The target, a bacterial 2Fe-2S iron-sulfur cluster binding domain-containing protein: MAKINFITKAGVEMQLEAASGSVMELAVNNSVPGIDGDCGGVCSCATCHVHVAPEDWAQTGAPGDMEKDMLEFDDNASEFSRLSCQMSISDELDGITLKVAN

The starting design, an 83-residue minibinder: SPSPAALKAAINILLPEIDVLIKELEKMPGKSEEAERILELAKQRNEVIKKMVKASPSSLEHKLKINIKMKKKLEEIKKELEA

Here is the predicted structure of the unmutated complex.
Amino acid sequence: MAKINFITKAGVEMQLEAASGSVMELAVNNSVPGIDGDCGGVCSCATCHVHVAPEDWAQTGAPGDMEKDMLEFDDNASEFSRLSCQMSISDELDGITLKVAN
Amino acid sequence: SPSPAALKAAINILLPEIDVLIKELEKMPGKSEEAERILELAKQRNEVIKKMVKASPSSLEHKLKINIKMKKKLEEIKKELEA
Repeated sequence: MAKINFITKAGVEMQLEAASGSVMELAVNNSVPGIDGDCGGVCSCATCHVHVAPEDWAQTGAPGDMEKDMLEFDDNASEFSRLSCQMSISDELDGITLKVAN
Repeated sequence: SPSPAALKAAINILLPEIDVLIKELEKMPGKSEEAERILELAKQRNEVIKKMVKASPSSLEHKLKINIKMKKKLEEIKKELEA
């Protein structure tokens, strides 16, 4: 179970919660603006891009090599970027804040 | 700014060009682990993008920019392997 705070590009805060699945699925299921999920969880499309709040970075784990490679093609990427389709919901993610990148 | 139709047309021009590069690179020996990952990303991405039916203009523009960068990277890998 994790409570995740999404901040949209417009600055709207959405606190959402789930027990399982991906962070992208949580966002898509709740119609979070800017997270499209066009690729169905394949990291190659980058439509699920989020910036992790810097203070929460240690909780999320590092992106894998393919995720890093994909993010390098995205001009919106930063050192706190993750693809939310690659983030599995667990207790370790409880309370994190994610800013929608798109 | 380009219309959604123009953005889709530009993407559809790039997709077969990227497919040709993918097929050429698949046959070339000596690829680094990074090159192999990028080749796999390009293959997966091209299949996903071909199946897109509806997308917002901002999403299409973002997808086009990434496709341009990915094509450029595949061309760079090809040059390095040919050198």

The site combined a cysteine-rich target loop, from Asp36 to Thr47, with a helix where Met66, Met70 and Phe73 lay among acidic residues. The binder's second helix set Arg37 and Leu41 against that target helix and Arg45 against the loop, while its third helix gathered Ile66, Lys69, Met70 and Lys73 around target Phe73. All structures and binding outcomes here were computed, not measured. Each step began from the best design so far, the incumbent.

In the first step, I38Y, K63N and K73M together shifted predicted binding unfavorably. Binder Tyr38 lay against target Asp69 and Phe73, which isoleucine had only grazed, and hydrogen-bonded to Glu72. Binder Asn63 stayed peripheral, and Met73 still met target Phe73. However, binder Arg37 lost its packing with target Met66, as did Leu41 with target Ser44, so the gains may have come at the expense of the neighboring fit.

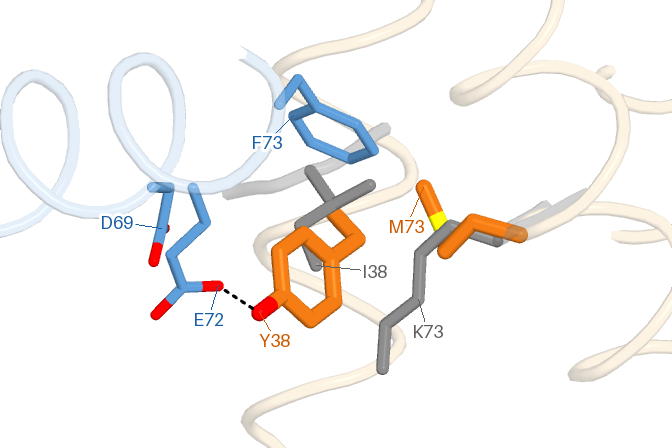
I38Y and K73M beside target Asp69, Glu72 and Phe73, with old side chains gray, new ones orange and target residues blue. Only one of the repeated predictions is pictured each time, with dashes for its possible hydrogen bonds; some don't hold up in repeat predictions, and the text doesn't count them.

The combination of I38W, E40W and H62Y seemed strongly unfavorable to modelled binding. The binder could not be placed reliably, leaving no new contacts to read. Previously, its Glu40 had touched target Met66 and its His62 had hydrogen-bonded to target Asp74. The larger rings may have crowded the interface.

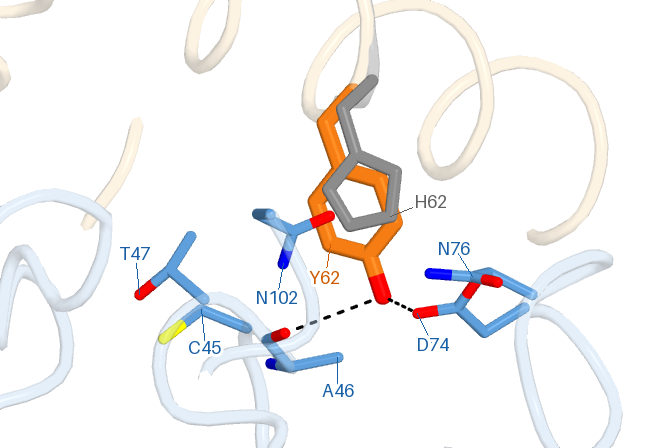
H62Y beside target Ala46, Thr47 and Asp74.

R37Q, L41A and K73R were predicted to render the binder far less potent, and no dependable complex emerged. Binder Arg37 had formed salt bridges with target Asp65 and Asp69, while Leu41 had nestled against target Met66 and Met70. Losing both charge and hydrophobic bulk plausibly undermined this patch.

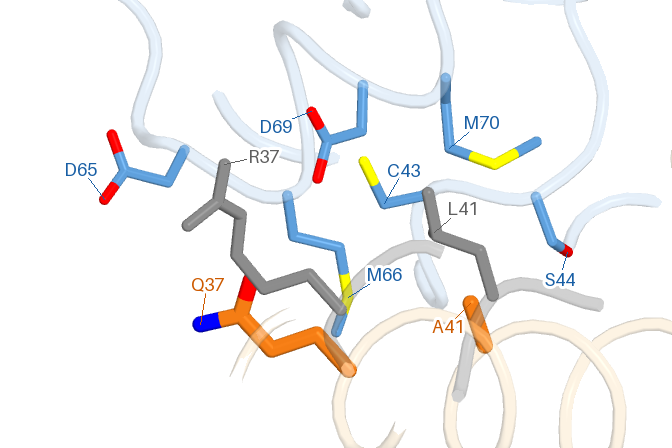
L41A and R37Q beside target Asp65, Met66, Asp69 and Met70.

The variant with I38F, I66V and K73P behaved in the model as a severely compromised binder, with no clear docking position. Valine shortened a side chain that had reached target Met70, Phe73 and Asp74. Proline, which lacks the backbone hydrogen a helix uses, may also have distorted the third helix.

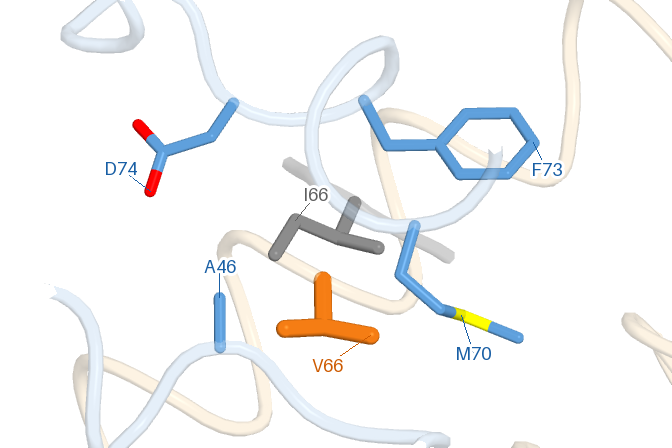
I66V beside target Met70, Phe73 and Asp74.

Given Q44P, R45M and K73G, the model expected greatly diminished binding and could not settle on a complex. Methionine could not reproduce the side-chain hydrogen bonds from binder Arg45 to the backbone of target Ser44 and Cys45. Proline and glycine may have destabilized both contacting helices as well.

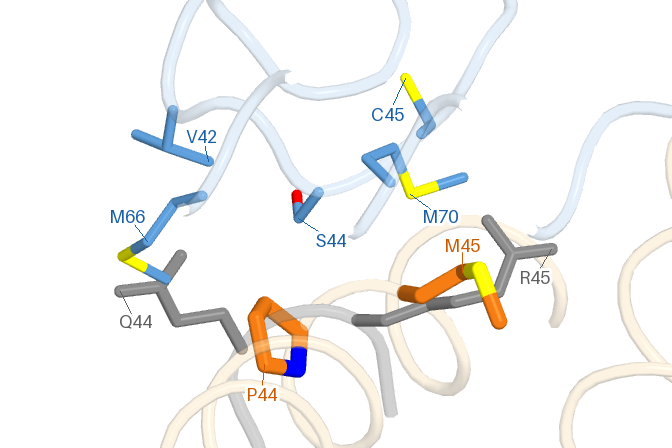
R45M and Q44P beside target Val42, Ser44 and Cys45.

Placed in the incumbent, R37F, E40P and L41S shifted predicted binding sharply for the worse, and the binder's position became uncertain. The changes removed the charge facing target Asp65 and Asp69, put proline within the second helix, and left a small polar group facing the target methionines. Any of these could have contributed.

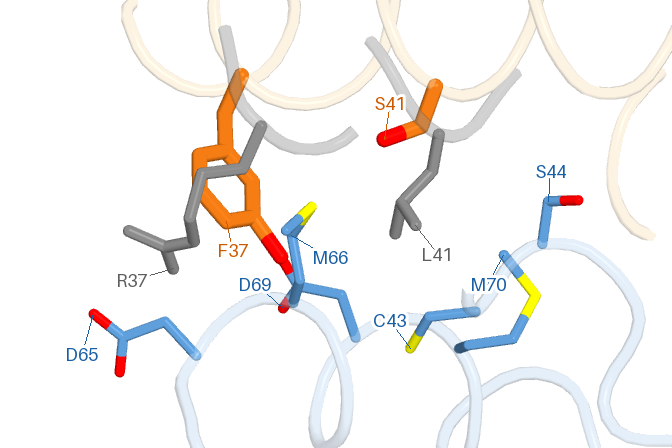
R37F and L41S beside target Asp65, Met66, Asp69 and Met70.

R37K, R45K and V48M appeared highly unfavorable to computed binding, yielding no trustworthy structure. Lysine kept the charge but lacked arginine's reach and broad hydrogen-bonding head, so charge alone may have been insufficient. Alternatively, methionine may have been too long where binder Val48 had met target Cys39.

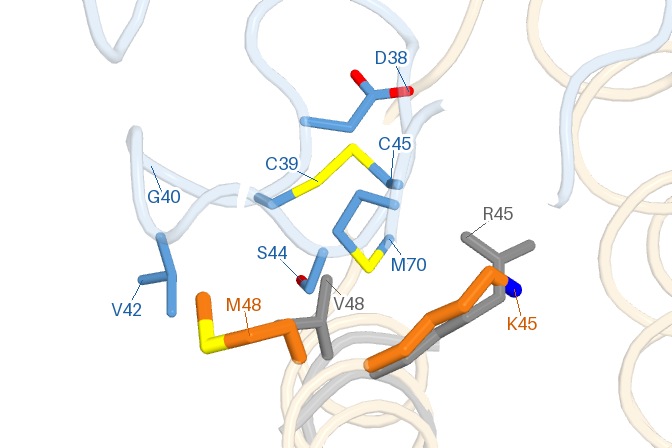
V48M and R45K beside target Cys39, Ser44 and Cys45.

E34K, on the second helix, was predicted to render the binder more potent. Binder Glu34 had sat near the like charge of target Asp69. Lysine instead rested against that aspartate and formed a salt bridge with target Glu72, apparently turning repulsion into attraction. Binder Ser59 also gained a hydrogen bond to target Asp36. This variant became the incumbent.

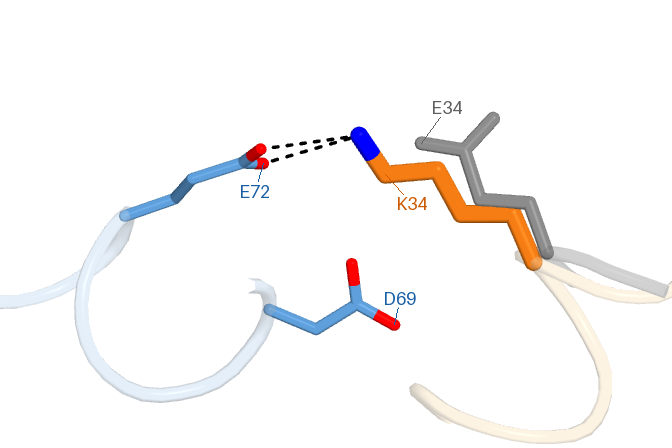
E34K beside target Asp69 and Glu72.

Variant R45H behaved in prediction much like the incumbent and was not kept. Histidine hydrogen-bonded to the backbone of target Ser44 but lacked arginine's bond to target Cys45. Binder Gln44 gained packing with target Ser44, while His62 lost packing with target Asp74. A partial hold on the loop seemed sufficient.

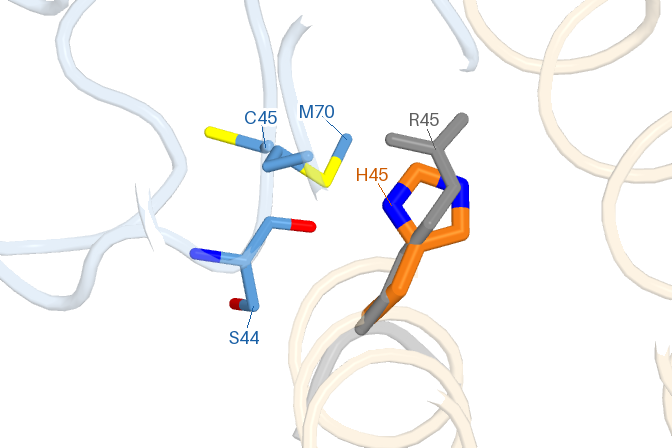
R45H beside target Ser44, Cys45 and Met70.

Given Q44M, the model expected essentially unaltered binding, and the incumbent stayed. Both side chains leaned on target Val42, suggesting that this second-helix contact did not depend on glutamine's polar tip.

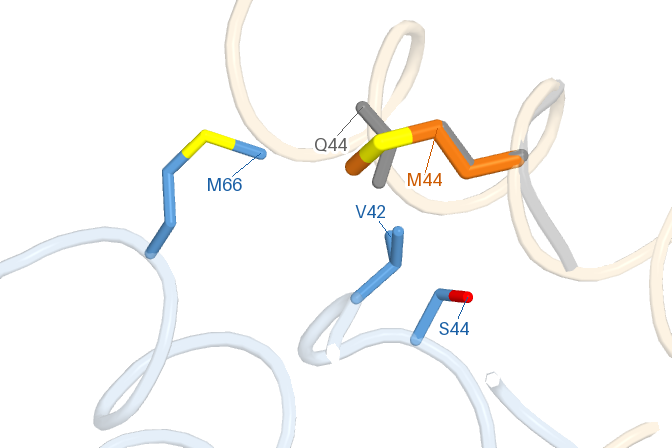
Q44M beside target Val42, Ser44 and Met66.

I66K, placed in the incumbent, shifted predicted binding very unfavorably, and no reliable arrangement remained. Binder Ile66 had fitted against target Met70 and Phe73. Despite the acidic surroundings, this spot probably could not accommodate a buried charge in place of a hydrophobic side chain.

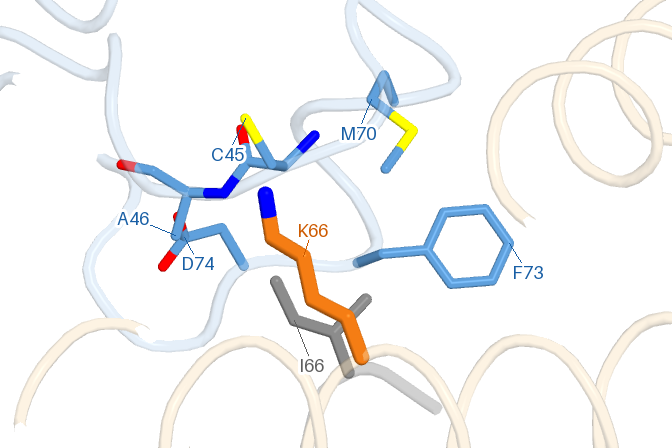
I66K beside target Met70, Phe73 and Asp74.

L41I, S59K and K63Q together seemed favorable to modelled binding. Binder Ile41 kept leucine's partners. On the third helix, Lys59 replaced serine's hydrogen bond with salt bridges to target Asp36 and Asp38, while Gln63 traded lysine's bridge with Asp38 for a hydrogen bond to the backbone of target Cys45. Binder Arg45 lost its own bond to Cys45, but Ile38 gained packing with target Phe73, and His62 with target Ala46. The rearranged hold on the loop may explain the gain, though no change was tested alone. All three were carried forward.

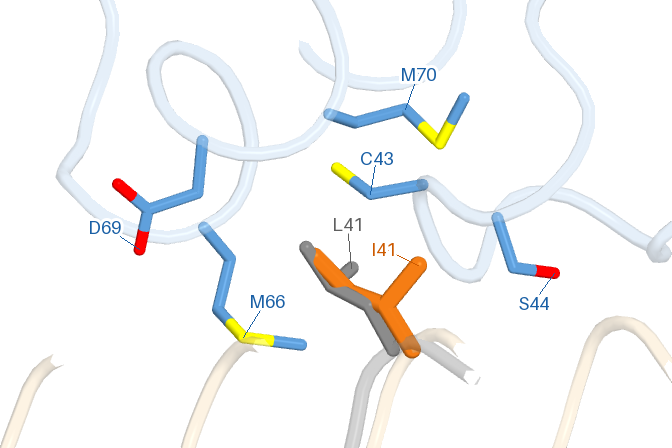
L41I beside target Ser44, Met66, Asp69 and Met70.

M70W was expected to render the binder less potent than this new incumbent. The tryptophan, on the third helix, kept contact with target Phe73 and also reached target Met70, but binder Ile41 lost its packing against target Asp69 and Met70. The large ring may have pushed its neighbor off the surface.

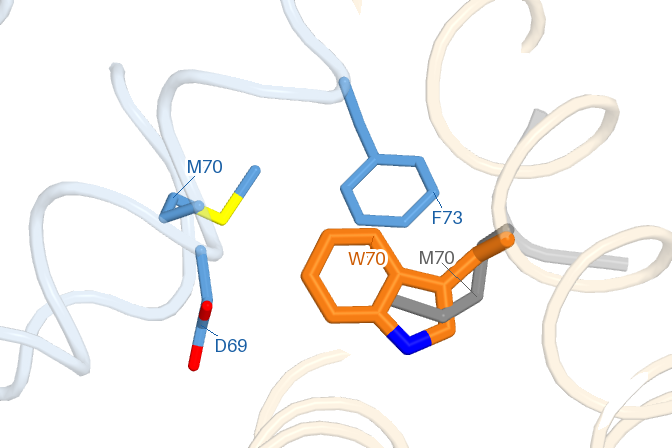
M70W beside target Asp69, Met70 and Phe73.

Variant V48T behaved in the model as roughly the incumbent's equal and was set aside. Threonine, branched like valine and similar in size, touched the same target residues, Asp38 and Cys39. Its hydroxyl brought no evident benefit.

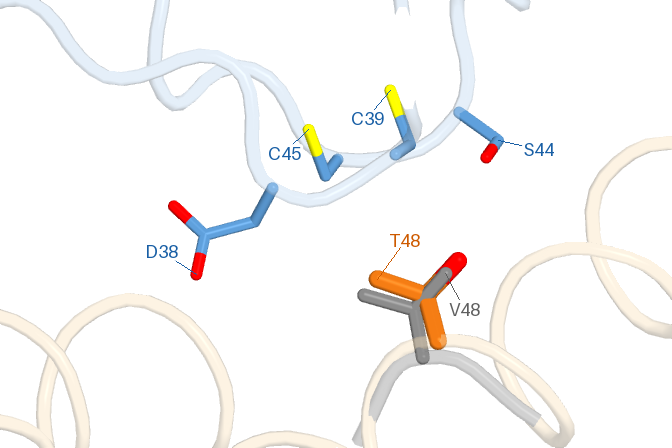
V48T beside target Asp38 and Cys39.

Given K34Q, R45N and K59T, the model expected diminished binding. Binder Gln34 hydrogen-bonded to target Asp69 but lacked the bridge to Glu72. Binder Asn45 only brushed target Ser44, and Thr59 gave up the bridges to target Asp36 and Asp38. New contacts elsewhere, including a hydrogen bond from binder His62 to target Asn102, apparently did not offset the lost charge and reach.

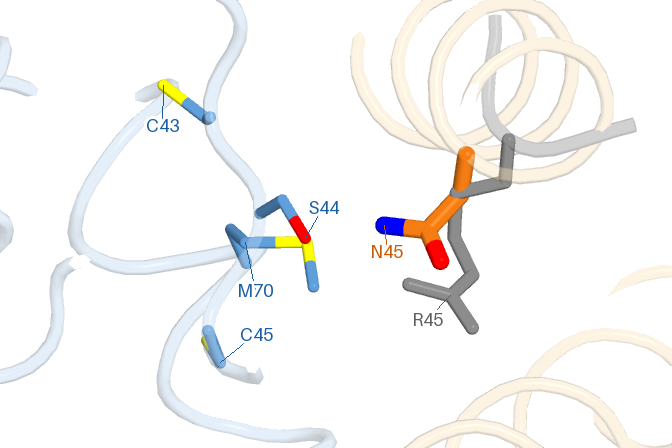
R45N beside target Ser44, Cys45 and Met70.

Placed in the incumbent, K34N, R45E and K69E shifted predicted binding steeply downward, leaving no credible bound structure. Binder Lys34 and Lys69 had paired with target Glu72 and Asp75, respectively, and Arg45 had held the target loop. Removing one positive charge and reversing two others probably made the acidic site repel the binder.

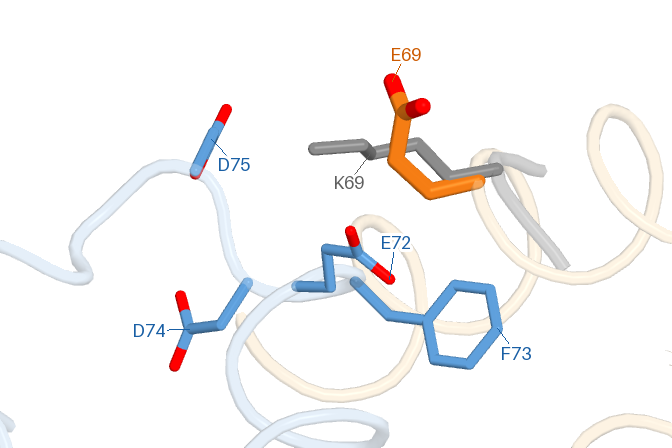
K69E beside target Glu72, Phe73 and Asp75.

The best design carried E34K, L41I, S59K and K63Q, and was predicted to bind far better than the start, with a confidently modelled interface.

Its sequence: SPSPAALKAAINILLPEIDVLIKELEKMPGKSEKAERILEIAKQRNEVIKKMVKASPSKLEHQLKINIKMKKKLEEIKKELEA

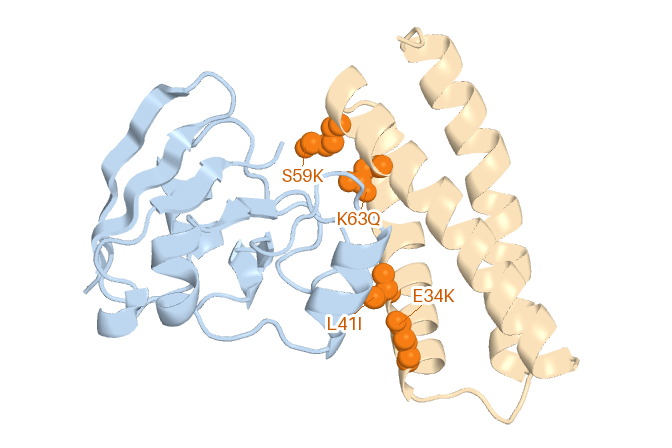
The final complex, with the target pale blue, the binder pale orange and the side chains changed from the start as orange spheres.

The predictions favored a snug hydrophobic center bordered by positive charge. In the center, binder Ile41 and Ile66 covered the target methionines, and binder Ile38, Ile66 and Met70 met target Phe73. Around them, binder Lys34, Arg37, Lys59 and Lys69 paired with target acids, although only the benefit of Lys34 was isolated. Along the target loop, hydrogen-bond donors able to reach the backbone appeared suitable: arginine or histidine at binder position 45, and glutamine at 63. Binder position 44 tolerated methionine, and 48 tolerated threonine. The predictions disfavored glutamate at binder position 34, lysine at 66 and tryptophan at 70. On the less direct evidence of combined changes, they also argued against adding bulky aromatics, putting proline in the contacting helices, or stripping positive charge from the rim.